Interviewer: Let's begin with the two sequences. The target is a possible pectin degradation protein from Bacteria, perhaps just one domain of it: MMEYFCNLEKVQQKTLLEGVRMKAVFGERIMMSFFDLDAGAVIPEHHHPHEQMGYVISGVLEFQIGGQQKICQTGDSYIIPSNVPHQVKVSDDAPARVLDVFSPPREEYK
The starting binder is a 75-residue minibinder: GREEEERELMADVEEEAIEKLARWARKNPRLVRSVAKFLVLQARGAWEYQGESPEEVRRYLRELLEANRRFIERQ

Structure prediction before any mutation:
């Protein structure tokens, strides 16, 4: 029986690295990752073949995507094409929450 | 089989990542382990999706480690 409605309180939280926690919901061809990020957290530079889009639910983050830098805040969105290097730094002043969407799903996150 | 070989590969590359980052980071060993695990997870995902050989996974990981060298050296 397929469950159509997600309850994030029931989704297992995973710690991807210090200060970076995630809850993921998987569809067949697309997934959502809900990140809770500590103030000052850094997601090191990396890339992956999965296409990524994101939305800042709350907070202030500095993104480096493909050599371009931008400070994103509540309500901003971003696109990270396949294999484009990216890095994220959360403001030292407050934690952040973001929604990332990946296609195809990040199987290694299960 | 394949699952055991994958586990052995991922363990080997994780150890390599930890050793390299530990040489660069002088003061924050908890961060070294955290960053190593994250970067290895990225390499695993690329390998599972793209199906590359073990040599490509190791090369990919080394590139990620070098890309973060200056960040780690400040830690």
């Amino acid at each position: 029986m397929m469950e159509y409605f997600c309850n994030l309180e029931k989704v297992q939280q995973k710690t991807l690295l210090e200060g970076v926690r995630m809850k993921a919901v998987f569809g067949e061809r697309i997934m959502m990752s809900f990140f809770d990020l500590d103030a000052g957290a850094v997601i090191p530079e990396h890339h992956h073949p999965h296409e990524q889009m994101g939305y800042v639910i709350s907070g202030v983050l500095e993104f480096q995507i493909g050599g371009q830098q931008k400070i994103c805040q509540t309500g901003d969105s971003y696109i990270i094409p396949s294999n484009v290097p990216h890095q994220v730094k959360v403001s030292d002043d407050a934690p952040a929450r973001v929604l990332d969407v990946f296609s195809p799903p990040r199987e290694e996150y299960k | 089989g394949r699952e055991e070989e994958e586990r052995e590969l991922m363990a080997d590359v994780e150890e390599e990542a930890i050793e390299k980052l530990a040489r660069w980071a002088r003061k924050n060993p908890r961060l070294v382990r955290s960053v190593a695990k994250f970067l290895v997870l990225q390499a695993r995902g690329a390998w599972e999706y793209q199906g590359e050989s073990p040599e490509e996974v190791r090369r990919y990981l080394r590139e990620l480690l070098e890309a973060n060298r200056r960040f780690i050296e400040r830690q």

Interviewer: Where do the two meet?

Designer: On the target, the site runs from L16, L17 and E18 through a long stretch from V42 to H50. That stretch includes P44, E45 and three histidines in a row, H46, H47 and H48. Q87 sits at one edge, and R106 to Y109 close the site with two acids, E107 and E108. The binder covers it with its second and third helices. On helix 2, S34 hydrogen-bonds to the backbone of the target's E18, F38 lies against L17, I43, P44 and H46, and L41 rests on E108 and Y109. On helix 3, L64 meets H46, N68 hydrogen-bonds to the backbone of E45, and F71 covers V42.

Interviewer: How firmly should a reader take what follows?

Designer: The structures and the outcomes alike are computed, not measured, so every effect on binding here is a forecast from a model.

Interviewer: The first step is A67M. A67 is on the binder's helix 3 and only grazes the target's E45. Is the edit predicted to be bad news for binding?

Designer: No, good news: predicted binding rises, and M67 joins the parent sequence. The new side chain reaches E45, H46, H47 and P85, while N68 loses its packing on P44. The likely reason is size, since methionine offers far more surface than alanine.

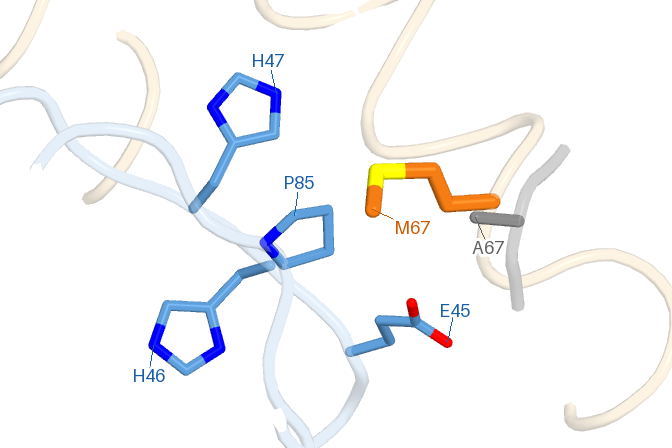
A67M up close, with the old side chain in gray, the new one in orange, and the target's E45, H46, H47 and P85 in blue. Here and below, any dashes link polar atoms that lie close in one sampled model; the description keeps to bonds found in a majority of the models.

Interviewer: Next is A46E, on helix 2. A46 makes only slight contact with the target's P49. Suppose the edit were present. Would the model expect a poorer binder?

Designer: Yes, a much poorer one, so A46 stays in the parent sequence. With glutamate there, the model finds no placement it trusts, and there are no new contacts to read. Perhaps a larger, charged side chain is hard to accommodate where a small one sat.

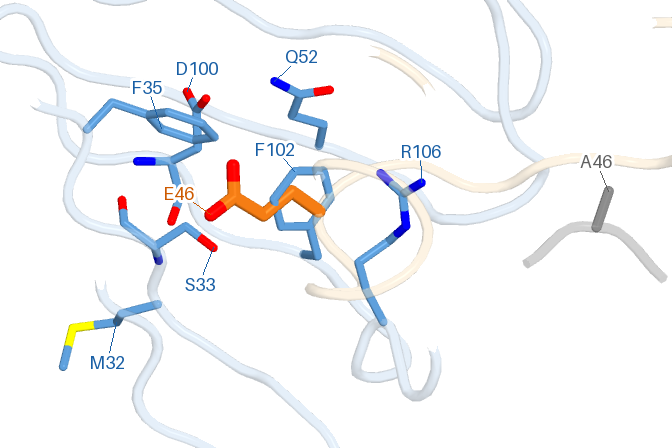
A46E laid onto the earlier design's pose, near the target's M32, S33, F35, Q52, D100, F102 and R106.

Interviewer: The following step pairs L41S with N68Q. L41, on helix 2, packs against the target's E108 and Y109. N68, on helix 3, hydrogen-bonds to the backbone of E45. Does the pair do anything to predicted binding?

Designer: Yes, it weakens it severely, and the parent sequence is unchanged. Q68 keeps the hydrogen bond to E45, but S41 hardly reaches E108 and Y109. Nearby, Q42 loses its packing on H46 and its hydrogen bond to Y109. Serine's small, polar side chain is a plausible culprit, though the two edits aren't separated here.

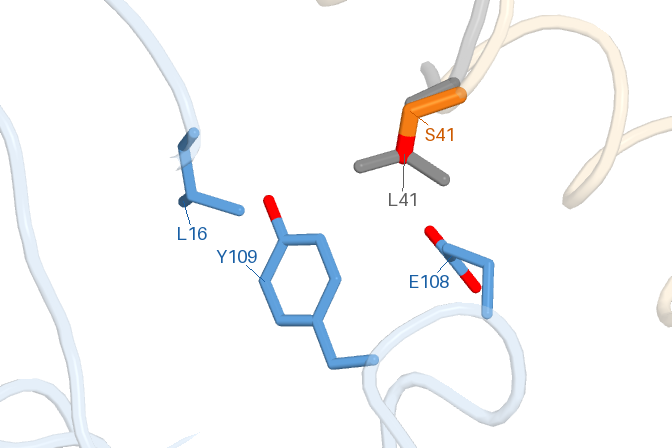
L41S beside the target's L16, E108 and Y109.

Interviewer: Now L64Q, on helix 3, where L64 packs on the target's H46. Is it likely to be harmful to binding?

Designer: Yes, likely harmful by the prediction, so L64 remains. It's an instructive case, because Q64 appears to gain: it touches both H46 and H47 and hydrogen-bonds to the backbone of H47. Q42's hydrogen bond to Y109 goes missing, however. One inference is that a greasy side chain is worth more here than an extra polar contact.

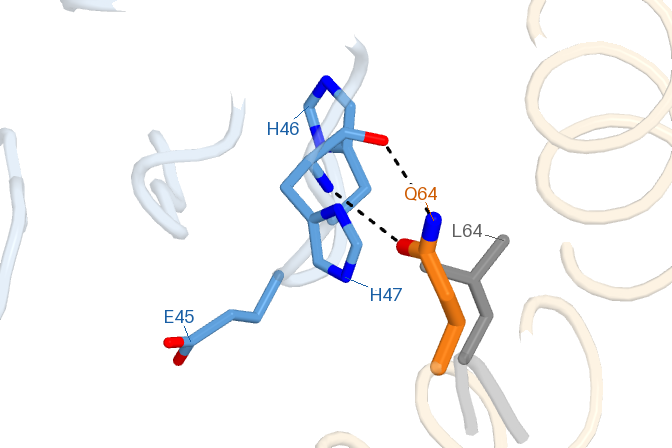
L64Q beside the target's E45, H46 and H47.

Interviewer: The next step joins V35D and L41V, both on helix 2. V35 packs on the target's P44, and L41 on E108 and Y109. Could I order that pair without worrying about losing binding?

Designer: No, predicted binding drops sharply, and neither edit is kept. The model can't settle on how this variant would sit, so neither new residue has contacts to discuss. Putting a charge in place of a greasy side chain beside a proline looks costly, but L41V came along too, and the blame can't be divided.

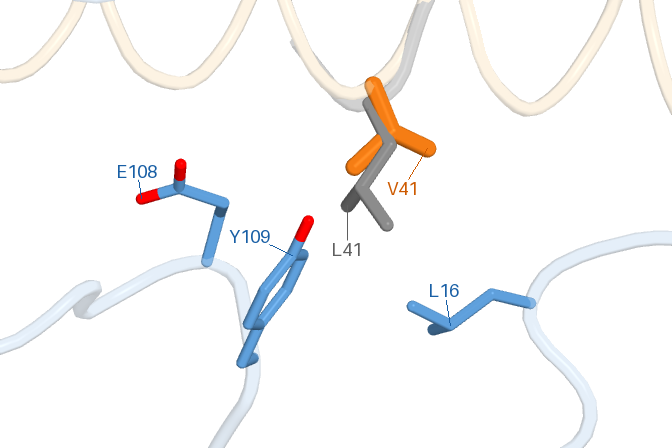
L41V beside the target's L16, E108 and Y109.

Interviewer: Then G45N with F71T. G45, on helix 2, brushes the target's H50 and E108, while F71, on helix 3, packs on V42. Describe the predicted consequence.

Designer: Decline, and a large one, so the parent sequence keeps G45 and F71. N45 does pack on E108, Y49 picks up E107 and E108, and E63 picks up H47. Against that, T71 only skims Q87 and no longer covers V42, and Q42 loses both H46 and Y109. Losing the aromatic ring over V42 may matter most, though the pair doesn't prove it.

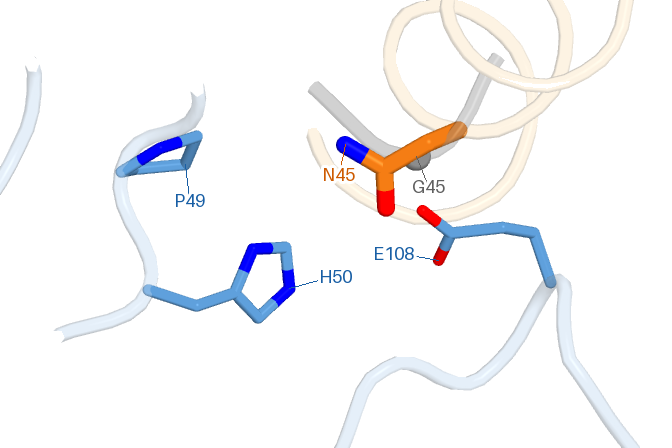
G45N beside the target's P49, H50 and E108.

Interviewer: F38S comes next. F38, on helix 2, touches the target's L17, I43, P44 and H46. Is this one bad news for predicted binding?

Designer: Yes, binding is predicted to suffer badly, and F38 stays. The modelled complex loses any dependable arrangement. This edit is alone, so the loss belongs to it. Serine is too small and polar to replace a large aromatic side chain among greasy neighbors, which is the likely reason.

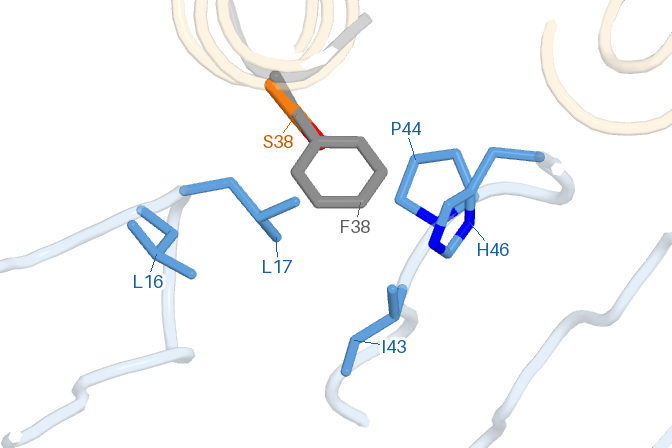
F38S beside the target's L16, L17, I43, P44 and H46.

Interviewer: Next, Q42W and F71V together. Q42, on helix 2, packs on the target's H46 and hydrogen-bonds to R106 and Y109. F71, on helix 3, covers V42. Suppose both were present. Would this become a poorer binder?

Designer: Yes, a far poorer one by the prediction, and the parent sequence stands. No reliable pose emerges, so the new side chains can't be described. Tryptophan is bulky and can't take over glutamine's full polar role, while valine is smaller than phenylalanine. Either could be responsible.

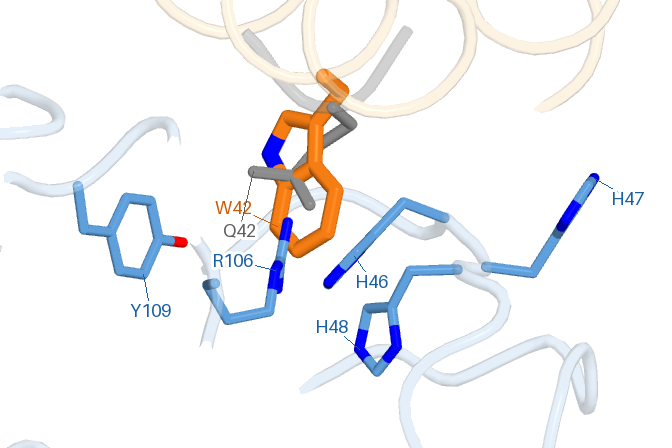
Q42W beside the target's H46, H47, H48, R106 and Y109.

Interviewer: The next step is F38L with G45I, both on helix 2. F38 has its four contacts, L17, I43, P44 and H46, and G45 just brushes H50 and E108. Does the pair do anything to predicted binding?

Designer: Yes, it weakens it greatly, and both original residues remain. The model again fails to place the binder with confidence. Leucine is greasy but lacks the aromatic ring, and isoleucine adds bulk where there was no side chain at all. The step can't say which hurts more.

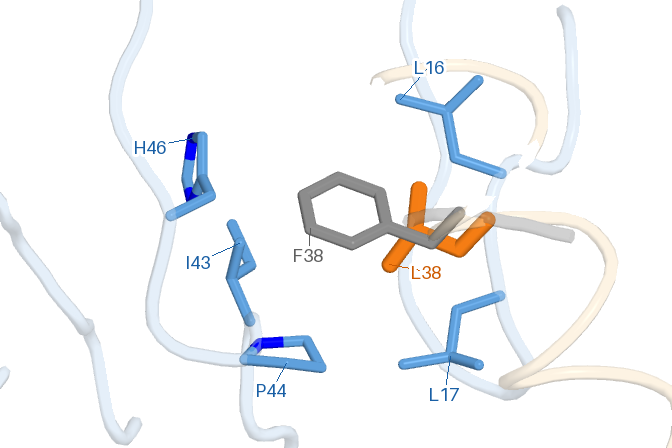
F38L, from the pair with G45I, beside the target's L16, L17, I43, P44 and H46.

Interviewer: F38L returns, this time with E48I. F38's contacts are as before, and E48, on helix 2, sits near the target's E108, acid beside acid. Is this pair likely to be harmful?

Designer: Yes, likely very harmful, so the parent sequence keeps F38 and E48. Removing a like charge sounds sensible on paper, yet this variant has no trustworthy pose either. F38L is present in both failed pairs, which fits a need for the aromatic ring, but it has not been tried alone.

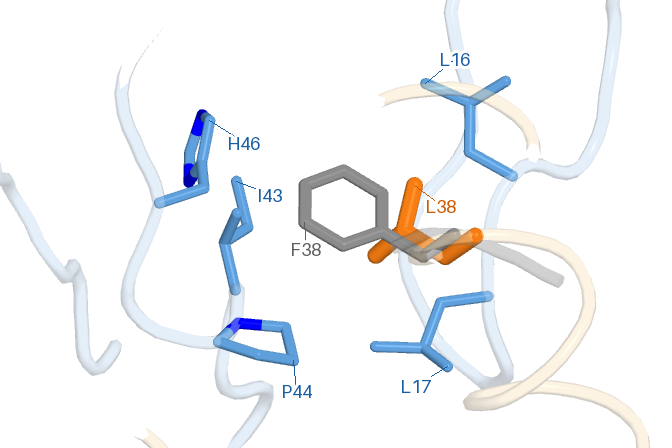
F38L, from the pair with E48I, beside the target's L16, L17, I43, P44 and H46.

Interviewer: Now Q42I by itself. Q42 packs on the target's H46 and hydrogen-bonds to R106 and Y109. Can I order it without worrying about losing binding?

Designer: No, predicted binding likely drops, though less drastically than in the last few steps. Q42 stays. I42 still packs on H46, but it can't hydrogen-bond through its side chain, so the links to R106 and Y109 are gone. That loss is the probable reason.

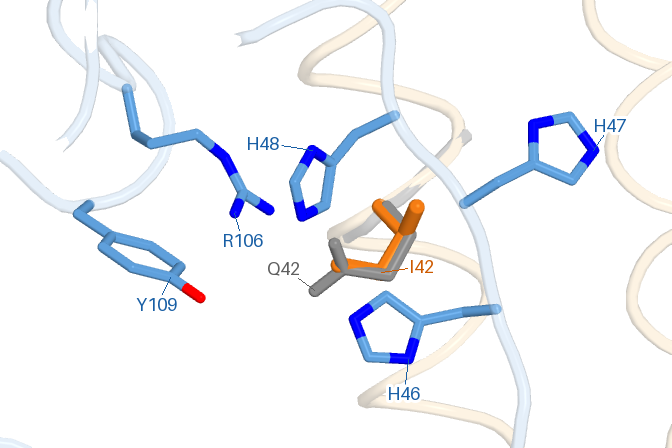
Q42I beside the target's H46, H47, H48, R106 and Y109.

Interviewer: N68R follows. N68, on helix 3, hydrogen-bonds to the backbone of the target's E45. What is the predicted consequence?

Designer: Decline, again a large one, and N68 is retained. A positive charge near the acidic E45 might look attractive, but the model offers no firm pose. Arginine is much longer than asparagine, so it may simply not fit in the same space.

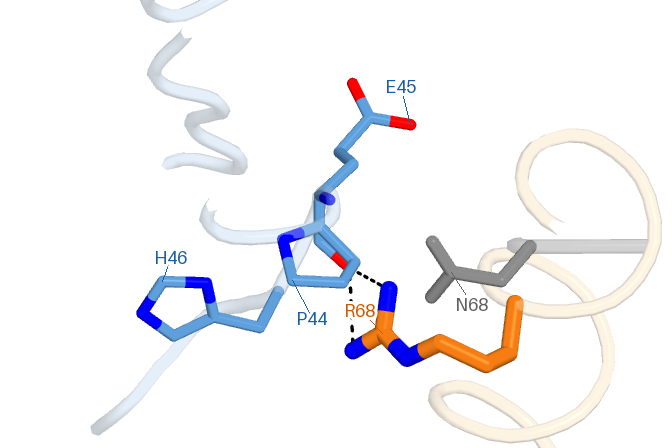
N68R beside the target's P44, E45 and H46.

Interviewer: The next step is M67S, at the position where the parent sequence now has methionine touching E45, H46, H47 and P85. Is it bad news for predicted binding?

Designer: Yes, binding is predicted to suffer, and M67 stays. S67 only grazes E45, and the contacts with the two histidines and P85 disappear. A short polar side chain gives up most of the surface that methionine covers, which probably explains the loss.

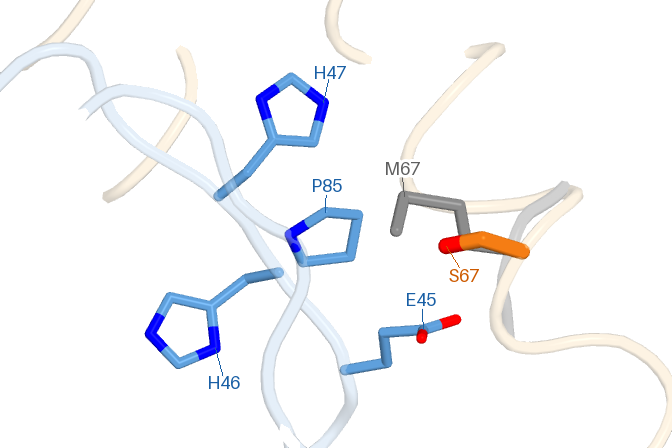
M67S beside the target's E45, H46, H47 and P85.

Interviewer: Then L39F, on helix 2. L39 lightly touches the target's E45 and H46. Suppose the edit were present. Would the model call it a poorer binder?

Designer: No, a better one, and F39 enters the parent sequence. The new ring packs on P44, N68 regains its packing there, and K37 hydrogen-bonds to the backbone of T15. Q42 gives up its packing on H46, and E48 is no longer close to E108. A flat aromatic side chain often sits well against proline, a likely part of the gain.

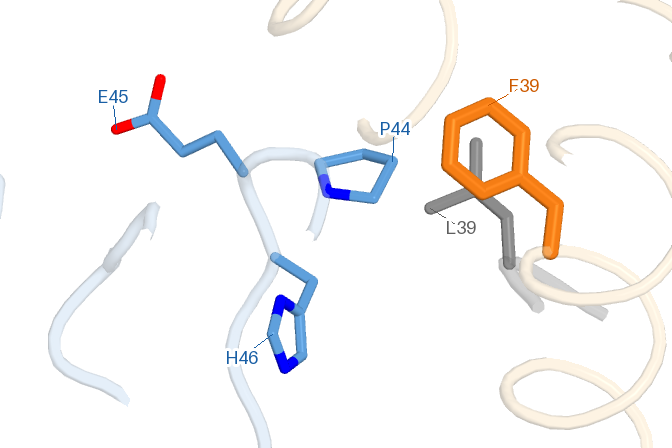
L39F beside the target's P44, E45 and H46.

Interviewer: S34A is next. S34, on helix 2, hydrogen-bonds to the backbone of the target's E18. Does the edit do anything to predicted binding?

Designer: Yes, it weakens it, so S34 remains. A34 only skims L16, L17 and E18. R30 also loses its packing on E18, and K37 its hydrogen bond to T15. Alanine has no hydroxyl group to make the hydrogen bond, which is the simplest reading.

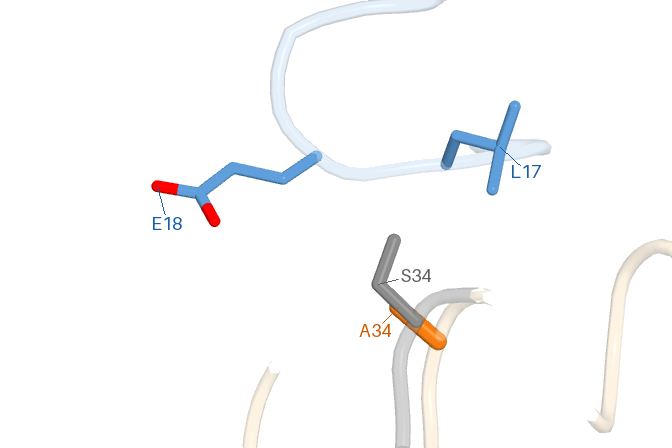
S34A beside the target's L17 and E18.

Interviewer: Now M67A with F71R, both on helix 3. M67 packs on the target's E45, H47 and P85, and F71 on V42. Is the pair likely to be harmful?

Designer: Yes, likely harmful in the prediction, and the parent sequence keeps both residues. A67 still packs on E45 but loses H47 and P85. R71 holds on to V42 and adds a hydrogen bond to Q87, while E63 loses its hydrogen bond to H47. The contacts don't settle which edit is to blame.

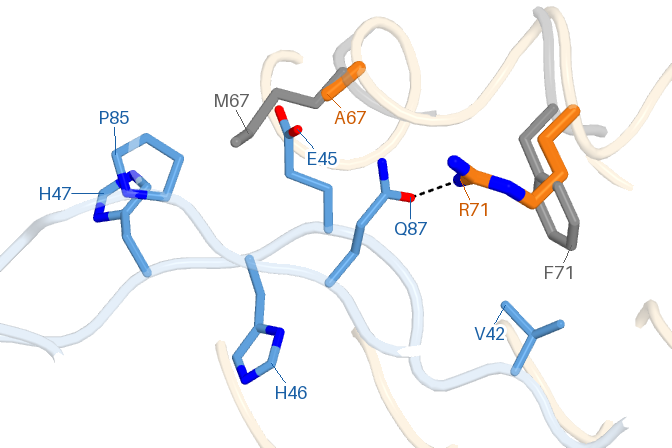
M67A and F71R beside the target's V42, E45, H46, H47, P85 and Q87.

Interviewer: M67A appears again, now with Q50T. M67's contacts are the same, and Q50, on helix 2, packs on the target's P49. Can I order this pair without worrying about losing binding?

Designer: Yes, binding is predicted to improve, and both edits are carried forward. The contacts don't explain it: T50 has no lasting contact with the target, and A67 keeps only E45. Neither edit can claim the credit alone.

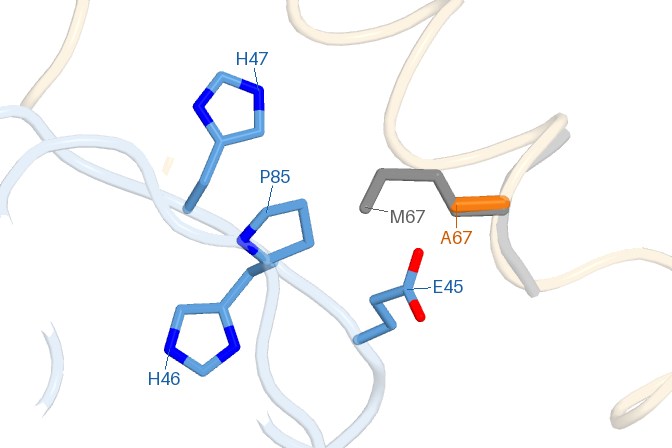
M67A, from the pair with Q50T, beside the target's E45, H46, H47 and P85.

Interviewer: S34A gets another try, against this newer parent sequence. S34 still hydrogen-bonds to the backbone of E18. The predicted consequence?

Designer: Decline, larger this time, so S34 stays. A34 only grazes L16 and L17. Q42, R44 and Y49 gain packing on H46, E108 and P104, but R30 loses both its packing on E18 and its salt bridge with it, and V35 loses P44. As before, the missing hydroxyl is the likely root.

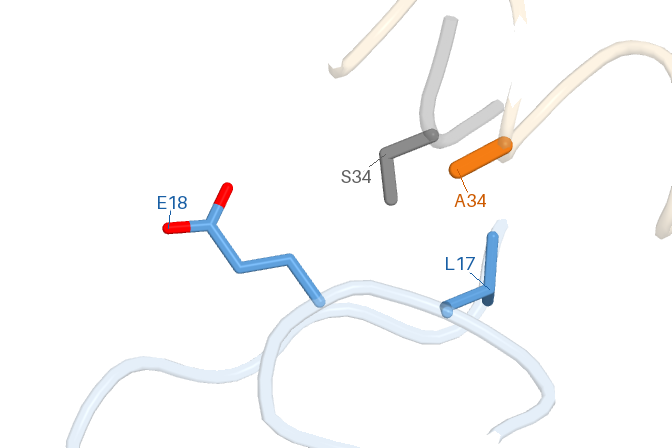
S34A, in the newer parent sequence, beside the target's L17 and E18.

Interviewer: And N68G? N68 packs on the target's P44 and E45 and hydrogen-bonds to the backbone of E45. Is it bad news for predicted binding?

Designer: Yes, very bad news by the prediction, and N68 is kept. No stable picture of the complex remains. Glycine has no side chain to pack or hydrogen-bond with, and it also tends to loosen a helix, so either effect could contribute.

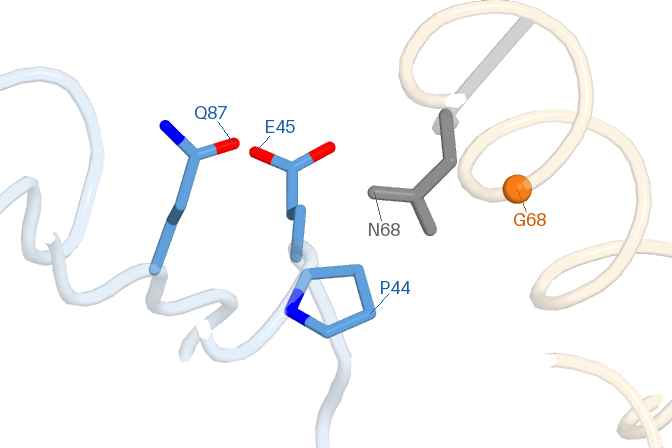
N68G beside the target's P44, E45 and Q87.

Interviewer: So which design is the overall best?

Designer: The parent sequence from the Q50T/M67A step. Position 67 has gone from alanine to methionine and back, so it differs from the start only by L39F and Q50T, yet its predicted binding is far better: GREEEERELMADVEEEAIEKLARWARKNPRLVRSVAKFFVLQARGAWEYTGESPEEVRRYLRELLEANRRFIERQ

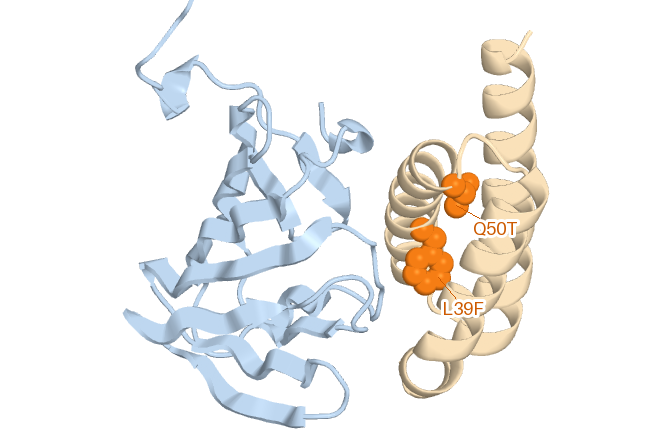
The whole final complex, with the target in pale blue, the binder in pale orange, and the side chains that differ from the start as orange spheres.

Interviewer: What does this target want from a binder, then?

Designer: The predictions favor a greasy, partly aromatic core over L17, I43, P44 and H46, with a few well-placed polar contacts around it. On helix 2, position 38 wants phenylalanine: serine fails alone, and leucine fails in both pairs that include it. Position 39 also favors phenylalanine, against P44. On helix 3, position 64 favors leucine over glutamine, even though glutamine gains a hydrogen bond.

Interviewer: And the polar positions?

Designer: They look specific. Serine at 34 reaches the backbone of E18, and alanine loses out twice. Asparagine at 68 reaches the backbone of E45, and neither arginine nor glycine stands in for it. Glutamine there keeps the hydrogen bond, but it was only tried beside L41S. Glutamine at 42 can reach R106, which isoleucine gives up.

Interviewer: What should a designer avoid?

Designer: Glutamate at 46, where a small residue is favored, and polar or charged swaps in the greasy core. Beyond that, keep some doubt. Changes at 35, 41, 45, 48 and 71 came only in pairs, so keeping V35, L41, G45, E48 and F71 is the cautious choice, not a proven rule. Position 67 depends on its surroundings: methionine beats alanine in the starting design and serine later, yet alanine returns in the best design alongside Q50T. Contact counting alone would have missed that, so a lost contact is a clue to weigh, not a verdict.